Q: The target is zinc-containing ferredoxin: MVKLEELDFKPKPIDEHFLENDKDYPVTGQHNGHDVRAEGMQRLDADGKPYPTKLGIHGTHVAVDWDCCIADGACMDVCPVNLYEWNLNPGKSGTGNDHKIQKGSEEWNKYRTDKCDPVRESDCIFCMACESVCPVRAIKITP
The starting minibinder is: YEYFYAFLTHYLEVLGASEELIEEAVEEFEEEVEEADEDLTFDERLELYREARRRWRRRWEASQ

This is the structural model for those sequences.
Amino acid sequence: MVKLEELDFKPKPIDEHFLENDKDYPVTGQHNGHDVRAEGMQRLDADGKPYPTKLGIHGTHVAVDWDCCIADGACMDVCPVNLYEWNLNPGKSGTGNDHKIQKGSEEWNKYRTDKCDPVRESDCIFCMACESVCPVRAIKITP
Amino acid sequence: YEYFYAFLTHYLEVLGASEELIEEAVEEFEEEVEEADEDLTFDERLELYREARRRWRRRWEASQ
């Protein structure tokens, strides 16, 4: 049986205004050609507790909050242009240096380390389906 | 599996599926969970949910 309480965090929907807030969401790097914002910065979950990860928000026009993402996969299933790929185990900090988290371990469940990567965000047709289907609202589409 | 039932329902609602199709989907998934090995890991249970979601998306598309 799976409950969100079995995760070490409670997903908080992506900040819909993250592009307008460079103080809290500065561009910190790039991955697969898209901007990464707030990577390495401690953010708070829906209960006001520190997220166990500091992965930040990935993408600009098609953005996925990787600290919120729980690896549900609905966004990939629904996207008509298949712009997403799984990023396997980006680690706790988003550097990839701790990619050795064993699938199925307690640590794996705690961090939900596979993340939905908007690798082809330029292909987005702005249908908004992925934004709507994500059960934890980790995705924001900005035309 | 409690959140997976809600996630499947949500997914199909967003697609515009009828209440009847959603009910069928959840009932079928509940049967799959009952038949499943109790020893499944979280990731194995997640894959059952993902497969059910894809299967019912295809059935919904066929009914359009």

A: All structures and substitution effects discussed here are computed predictions, not measurements.

Q: I need a binder at least as good as the starting one. Does R57L, in helix 3, clear that bar?

A: No, it is predicted to fall short. Binder Arg57 hydrogen-bonds to the backbone of target Asp77. Leucine's side chain cannot do that, and the design has no reliable placement on the target.

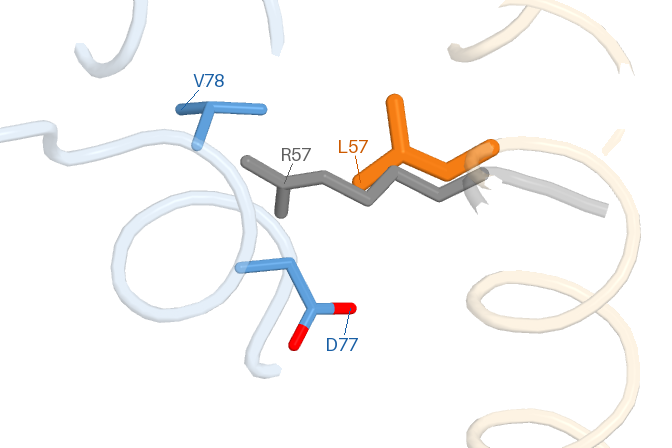
R57L beside target Asp77 and Val78, with the old side chain gray, the new one orange and target residues blue. The close-ups each come from a single predicted structure, whose polar contacts are dashed; only those that persist from model to model count as bonds in the text.

Q: Does F42Y, in helix 3, enhance binding?

A: No, predicted binding is about the same, so phenylalanine stays. Binder Phe42 rests against target Val2 and Arg112, whereas tyrosine only grazes target Asn109. Binder His10 gains a hydrogen bond to the backbone of target Val133, perhaps compensating.

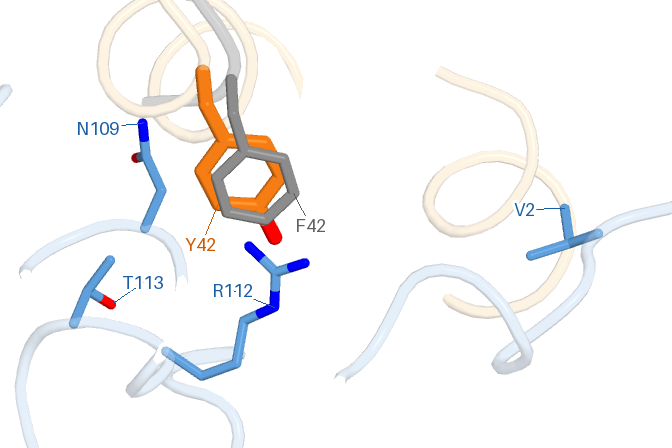
F42Y with target Val2, Asn109 and Arg112.

Q: Should I prioritize Y1S, at the binder's N-terminus?

A: Yes, predicted binding rises sharply, and this design becomes the parent sequence. Tyr1 only brushes target Met1 and Val2, while serine settles against Met1. A smaller residue may fit more easily, though that contact hardly explains so large a gain.

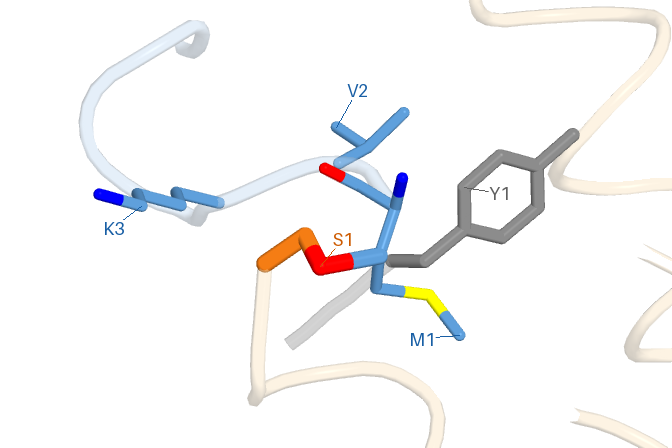
Y1S near target Met1, Val2 and Lys3, with the old binder laid onto the new pose.

Q: Should R57L, on this new parent sequence, make binding worse?

A: Yes, far worse in the prediction. Leucine loses the hydrogen bond to target Asp77's backbone and scarcely reaches that residue. Binder Tyr3 also trades target Lys3 for Leu7, and binder Phe42 leaves target Val2.

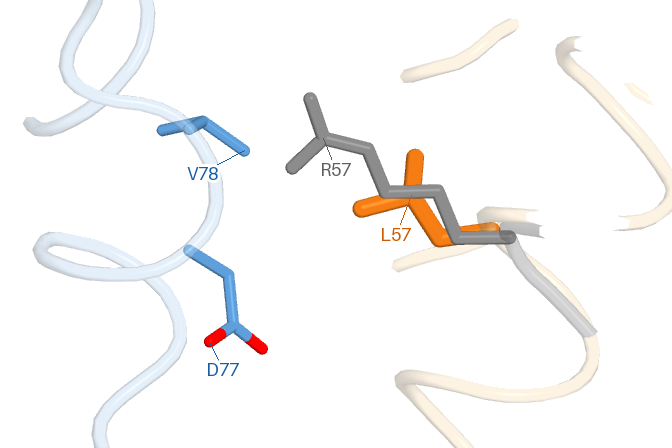
R57L with target Asp77 and Val78.

Q: Is complex formation favoured or disfavoured by V14A, in helix 1?

A: Disfavoured, as modelled. Both valine and alanine touch target Ser132 and Val133, but the smaller alanine probably buries less surface there.

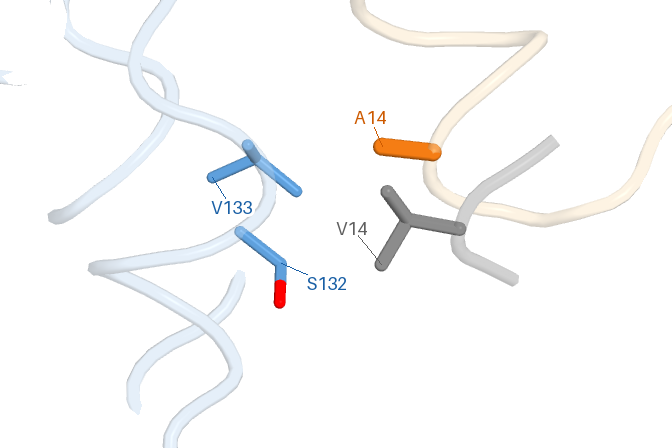
V14A with target Ser132 and Val133.

Q: Is Y11L, in helix 1, at least as good as the parent sequence?

A: No, it is predicted to fall far short. Binder Tyr11 lies against target Ala74, Val78 and Val133, and with leucine the binding mode becomes uncertain. This nonpolar patch may need the reach and broad face of a ring.

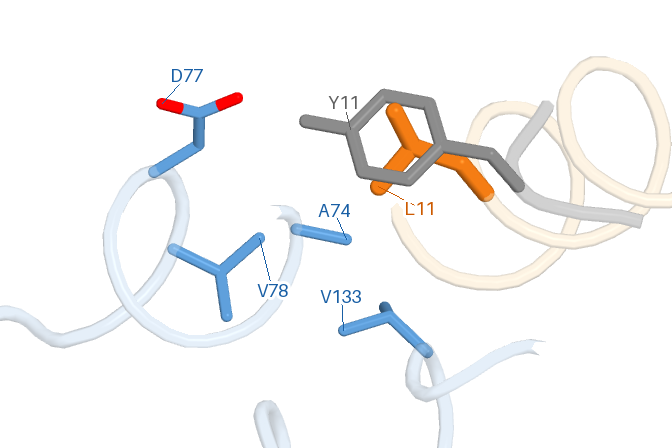
Y11L with target Ala74, Val78 and Val133.

Q: Does F7T, in helix 1, enhance binding?

A: No, it reduces predicted binding. Binder Phe7 spans target Ile70 and Pro135, while threonine reaches only Pro135, probably leaving hydrophobic surface uncovered. Binder Phe42 also moves from target Val2 to Leu4.

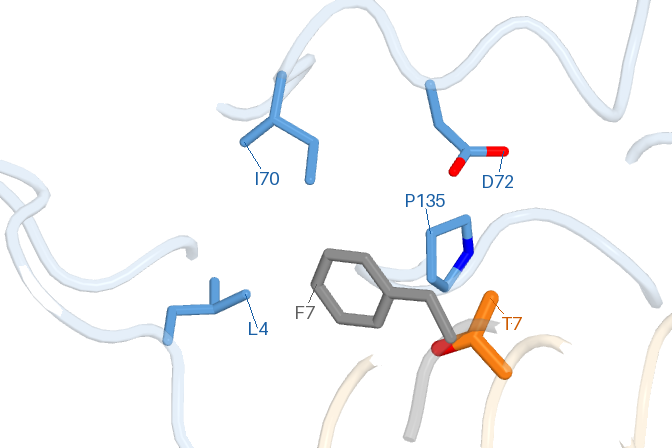
F7T with target Leu4, Ile70 and Pro135.

Q: Should I prioritize R45L, in helix 3?

A: No, predicted binding falls. Binder Arg45 leans on target Val2, whereas leucine finds no stable partner. The salt bridge from binder Arg54 to target Asp77 also disappears, and a new contact between binder Leu46 and target Ala71 apparently cannot compensate.

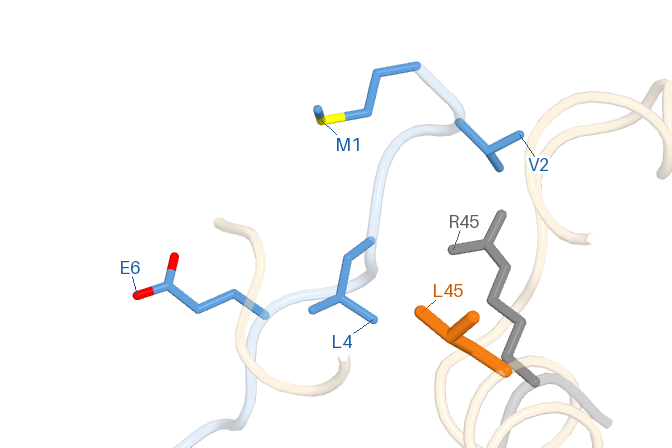
R45L with target Met1, Val2 and Leu4.

Q: Should the F7Y design bind worse than the parent sequence?

A: No, it is expected to bind better, and it becomes the parent sequence. Tyrosine keeps the ring's contacts with target Ile70 and Pro135 and adds Leu4. The pose shifts, bringing binder Tyr3 and Ala6 against target Leu7, while Tyr3 leaves target Lys3 and Ala6 replaces binder Phe42 on target Val2. The gain may reflect this reseating as much as the hydroxyl itself.

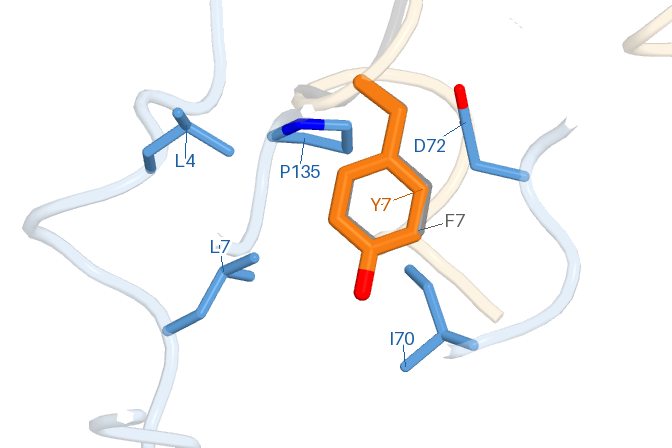
F7Y with target Leu4, Ile70 and Pro135, the old binder laid onto the new pose.

Q: Is complex formation favoured or disfavoured by H10I, in helix 1?

A: Strongly disfavoured, by prediction. Binder His10 nestles among target Leu4, Val133 and Pro135 and hydrogen-bonds to the backbone of target Ser132. Isoleucine offers neither a flat ring nor a polar group, and no dependable pose emerges.

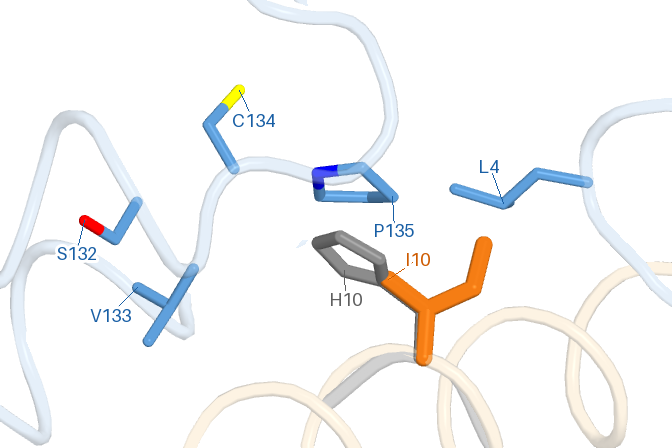
H10I laid onto the earlier pose, with target Leu4, Ser132, Val133 and Pro135.

Q: Does R54Y, in helix 3, at least match the parent sequence?

A: No, its computed binding falls far short. Binder Arg54 lies against target Asp77 and forms a salt bridge with it, while neutral tyrosine holds no lasting contact. Binder Arg53 also loses its hydrogen bond to target Gly73's backbone.

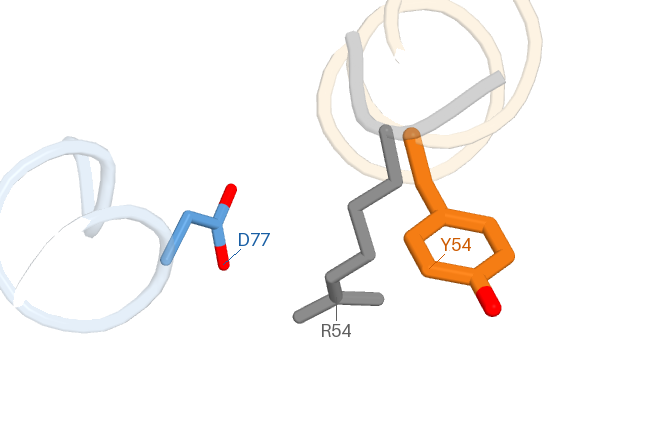
R54Y with target Asp77.

Q: Does R57D enhance binding?

A: No, it greatly reduces predicted binding. Binder Arg57 donates a hydrogen bond to target Asp77's backbone and touches target Val78. Aspartate loses both and puts a negative charge near Asp77, which probably repels it.

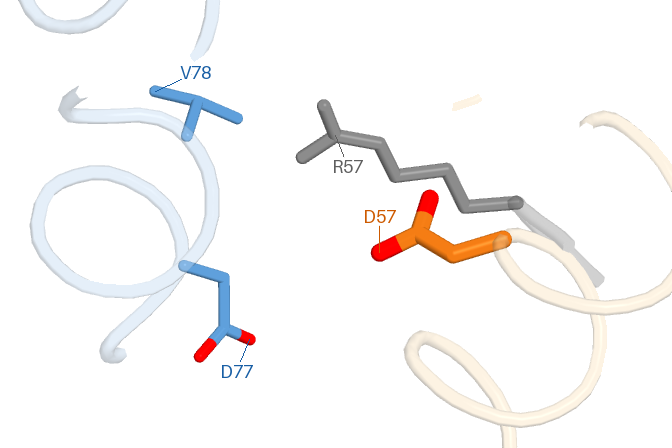
R57D with target Asp77 and Val78.

Q: Does E23Y, in helix 2, deserve priority?

A: Not particularly. Predicted binding is essentially unchanged, so glutamate stays. Binder Glu23 rests on target Met1 and tyrosine merely skims it, suggesting that this contact matters little.

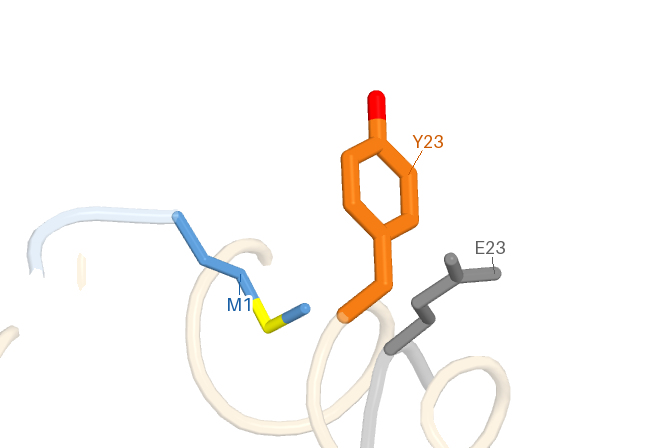
E23Y with target Met1.

Q: Should R54N bind worse than the parent sequence?

A: Yes, it is expected to be far worse. Asparagine, shorter and uncharged, loses the salt bridge and hardly reaches target Asp77, and binder Tyr11 loses target Val78. Together with R54Y, this suggests a need for charge as well as length.

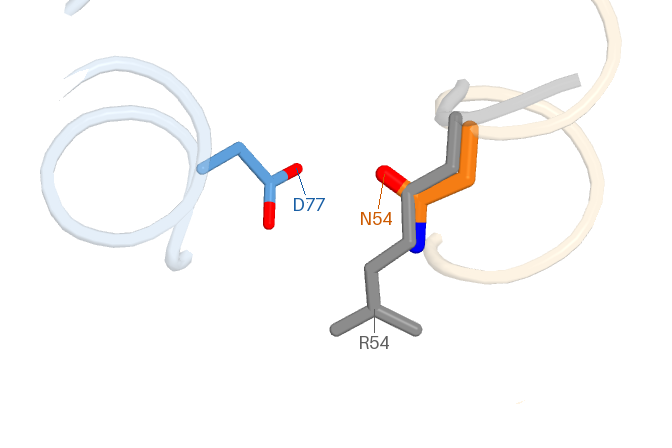
R54N with target Asp77.

Q: Does E13P, in helix 1, favour or disfavour the complex?

A: It strongly disfavours the modelled complex. Binder Glu13 forms a salt bridge with target Lys3, and the proline design cannot be placed with confidence. Proline removes the charge and probably distorts the helix, and these effects cannot be separated here.

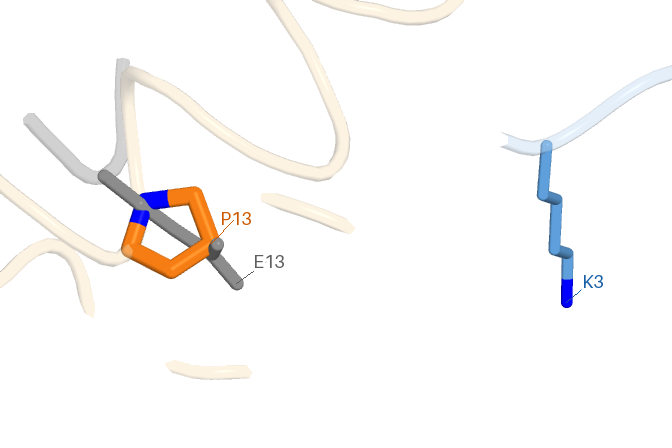
E13P with target Lys3.

Q: Does F42Y clear the bar set by the current parent sequence?

A: Yes, it is predicted to surpass it, and it is carried forward. Binder Phe42 now sits against target Asn109, and tyrosine keeps that contact and adds target Lys110. Its hydroxyl may suit these polar surroundings. The same substitution is neutral in the starting design, so its value seems to depend on the shifted pose.

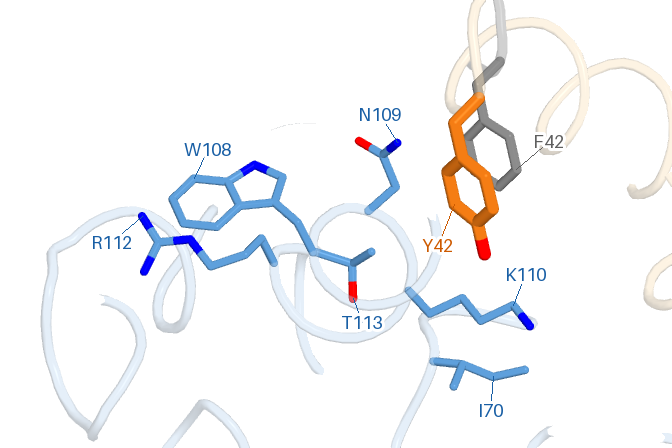
F42Y with target Asn109, Lys110 and Arg112.

Q: With binder Tyr42 in place, does R57L enhance binding?

A: No, predicted binding drops steeply. The hydrogen bond to target Asp77's backbone goes, and leucine makes no consistent contact. Binder Tyr3 loses target Phe9 and binder Tyr42 loses target Lys110, although binder Leu46 picks up target Arg112.

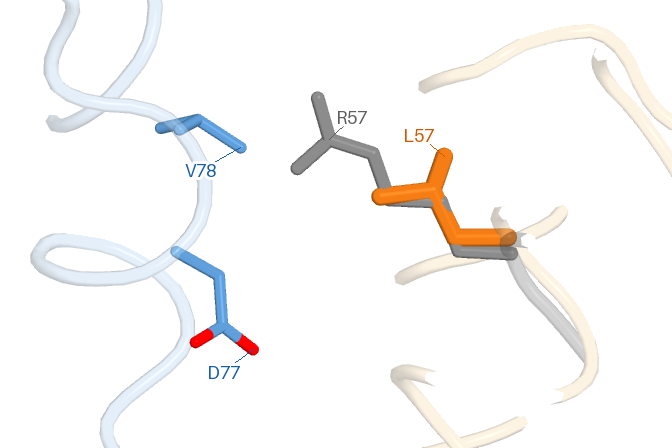
R57L with target Asp77 and Val78.

Q: Should I prioritize R50K, in helix 3?

A: No, computed binding falls sharply. Binder Arg50 hydrogen-bonds to the backbones of target Ala71 and Asp72 and lies against target Trp86. Lysine keeps the Ala71 bond but only touches Asp72 and misses Trp86, while binder Tyr42 loses its contacts. Charge alone seems unable to replace arginine's flat guanidinium group, which can donate several hydrogen bonds across a wider span.

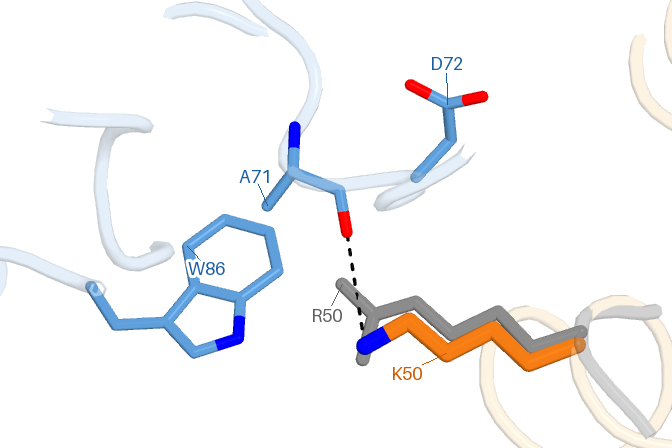
R50K with target Ala71, Asp72 and Trp86.

Q: Should Y11F bind worse than the parent sequence?

A: No, it is predicted to bind about the same, and tyrosine stays. Phenylalanine covers the same target residues, Ala74, Val78 and Val133, although binder Tyr42 loses target Lys110. Set beside Y11L, this suggests that the ring matters and the hydroxyl is dispensable.

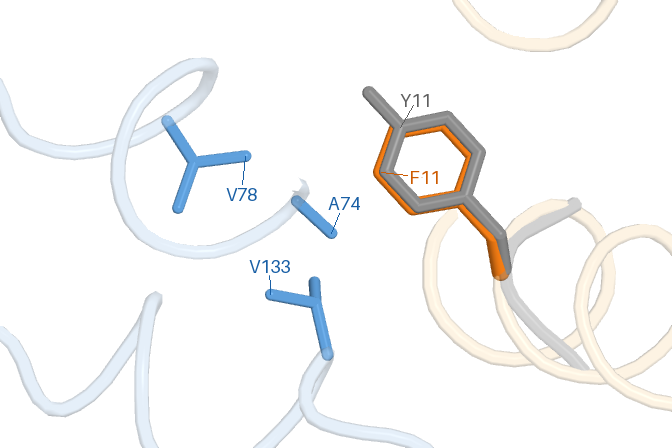
Y11F with target Ala74, Val78 and Val133.

Q: Which design is best overall?

A: Y1S+F7Y+F42Y, which has a confidently modelled interface and is predicted to bind far better than the start: SEYFYAYLTHYLEVLGASEELIEEAVEEFEEEVEEADEDLTYDERLELYREARRRWRRRWEASQ

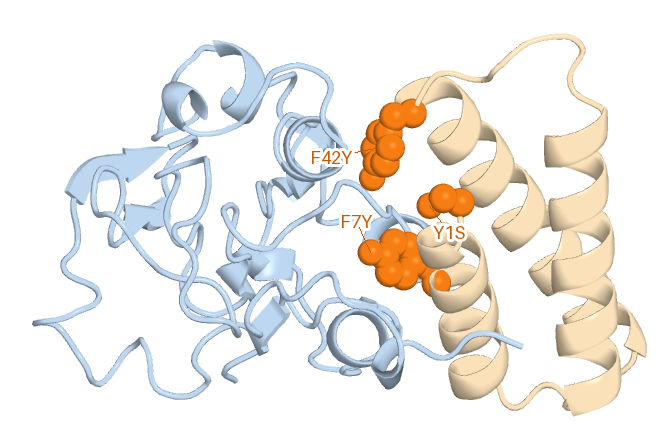
The final complex, with the target pale blue, the binder pale orange and the Y1S+F7Y+F42Y side chains as orange spheres.

Q: What does this target want from a binder?

A: On binder helix 3, the predictions favour arginines at 50, 54 and 57, facing the target's backbone oxygens and acidic side chains from Ala71 to Asp77. Binder Tyr49 and Arg53 also bond to this stretch, though no substitution tests them.

On helix 1, they favour rings over the target's hydrophobic surface: tyrosine at 7, tyrosine or phenylalanine at 11, and histidine at 10, which also supplies a hydrogen bond. Valine is preferred to alanine at 14. Elsewhere in the binder, they favour serine at 1 and, once Ser1 and Tyr7 are present, tyrosine at 42.

They argue against shrinking the helix 1 contact residues, putting proline at 13, bringing negative charge near target Asp77, or replacing binder Arg45, Arg50, Arg54 or Arg57, even with lysine in the case of Arg50.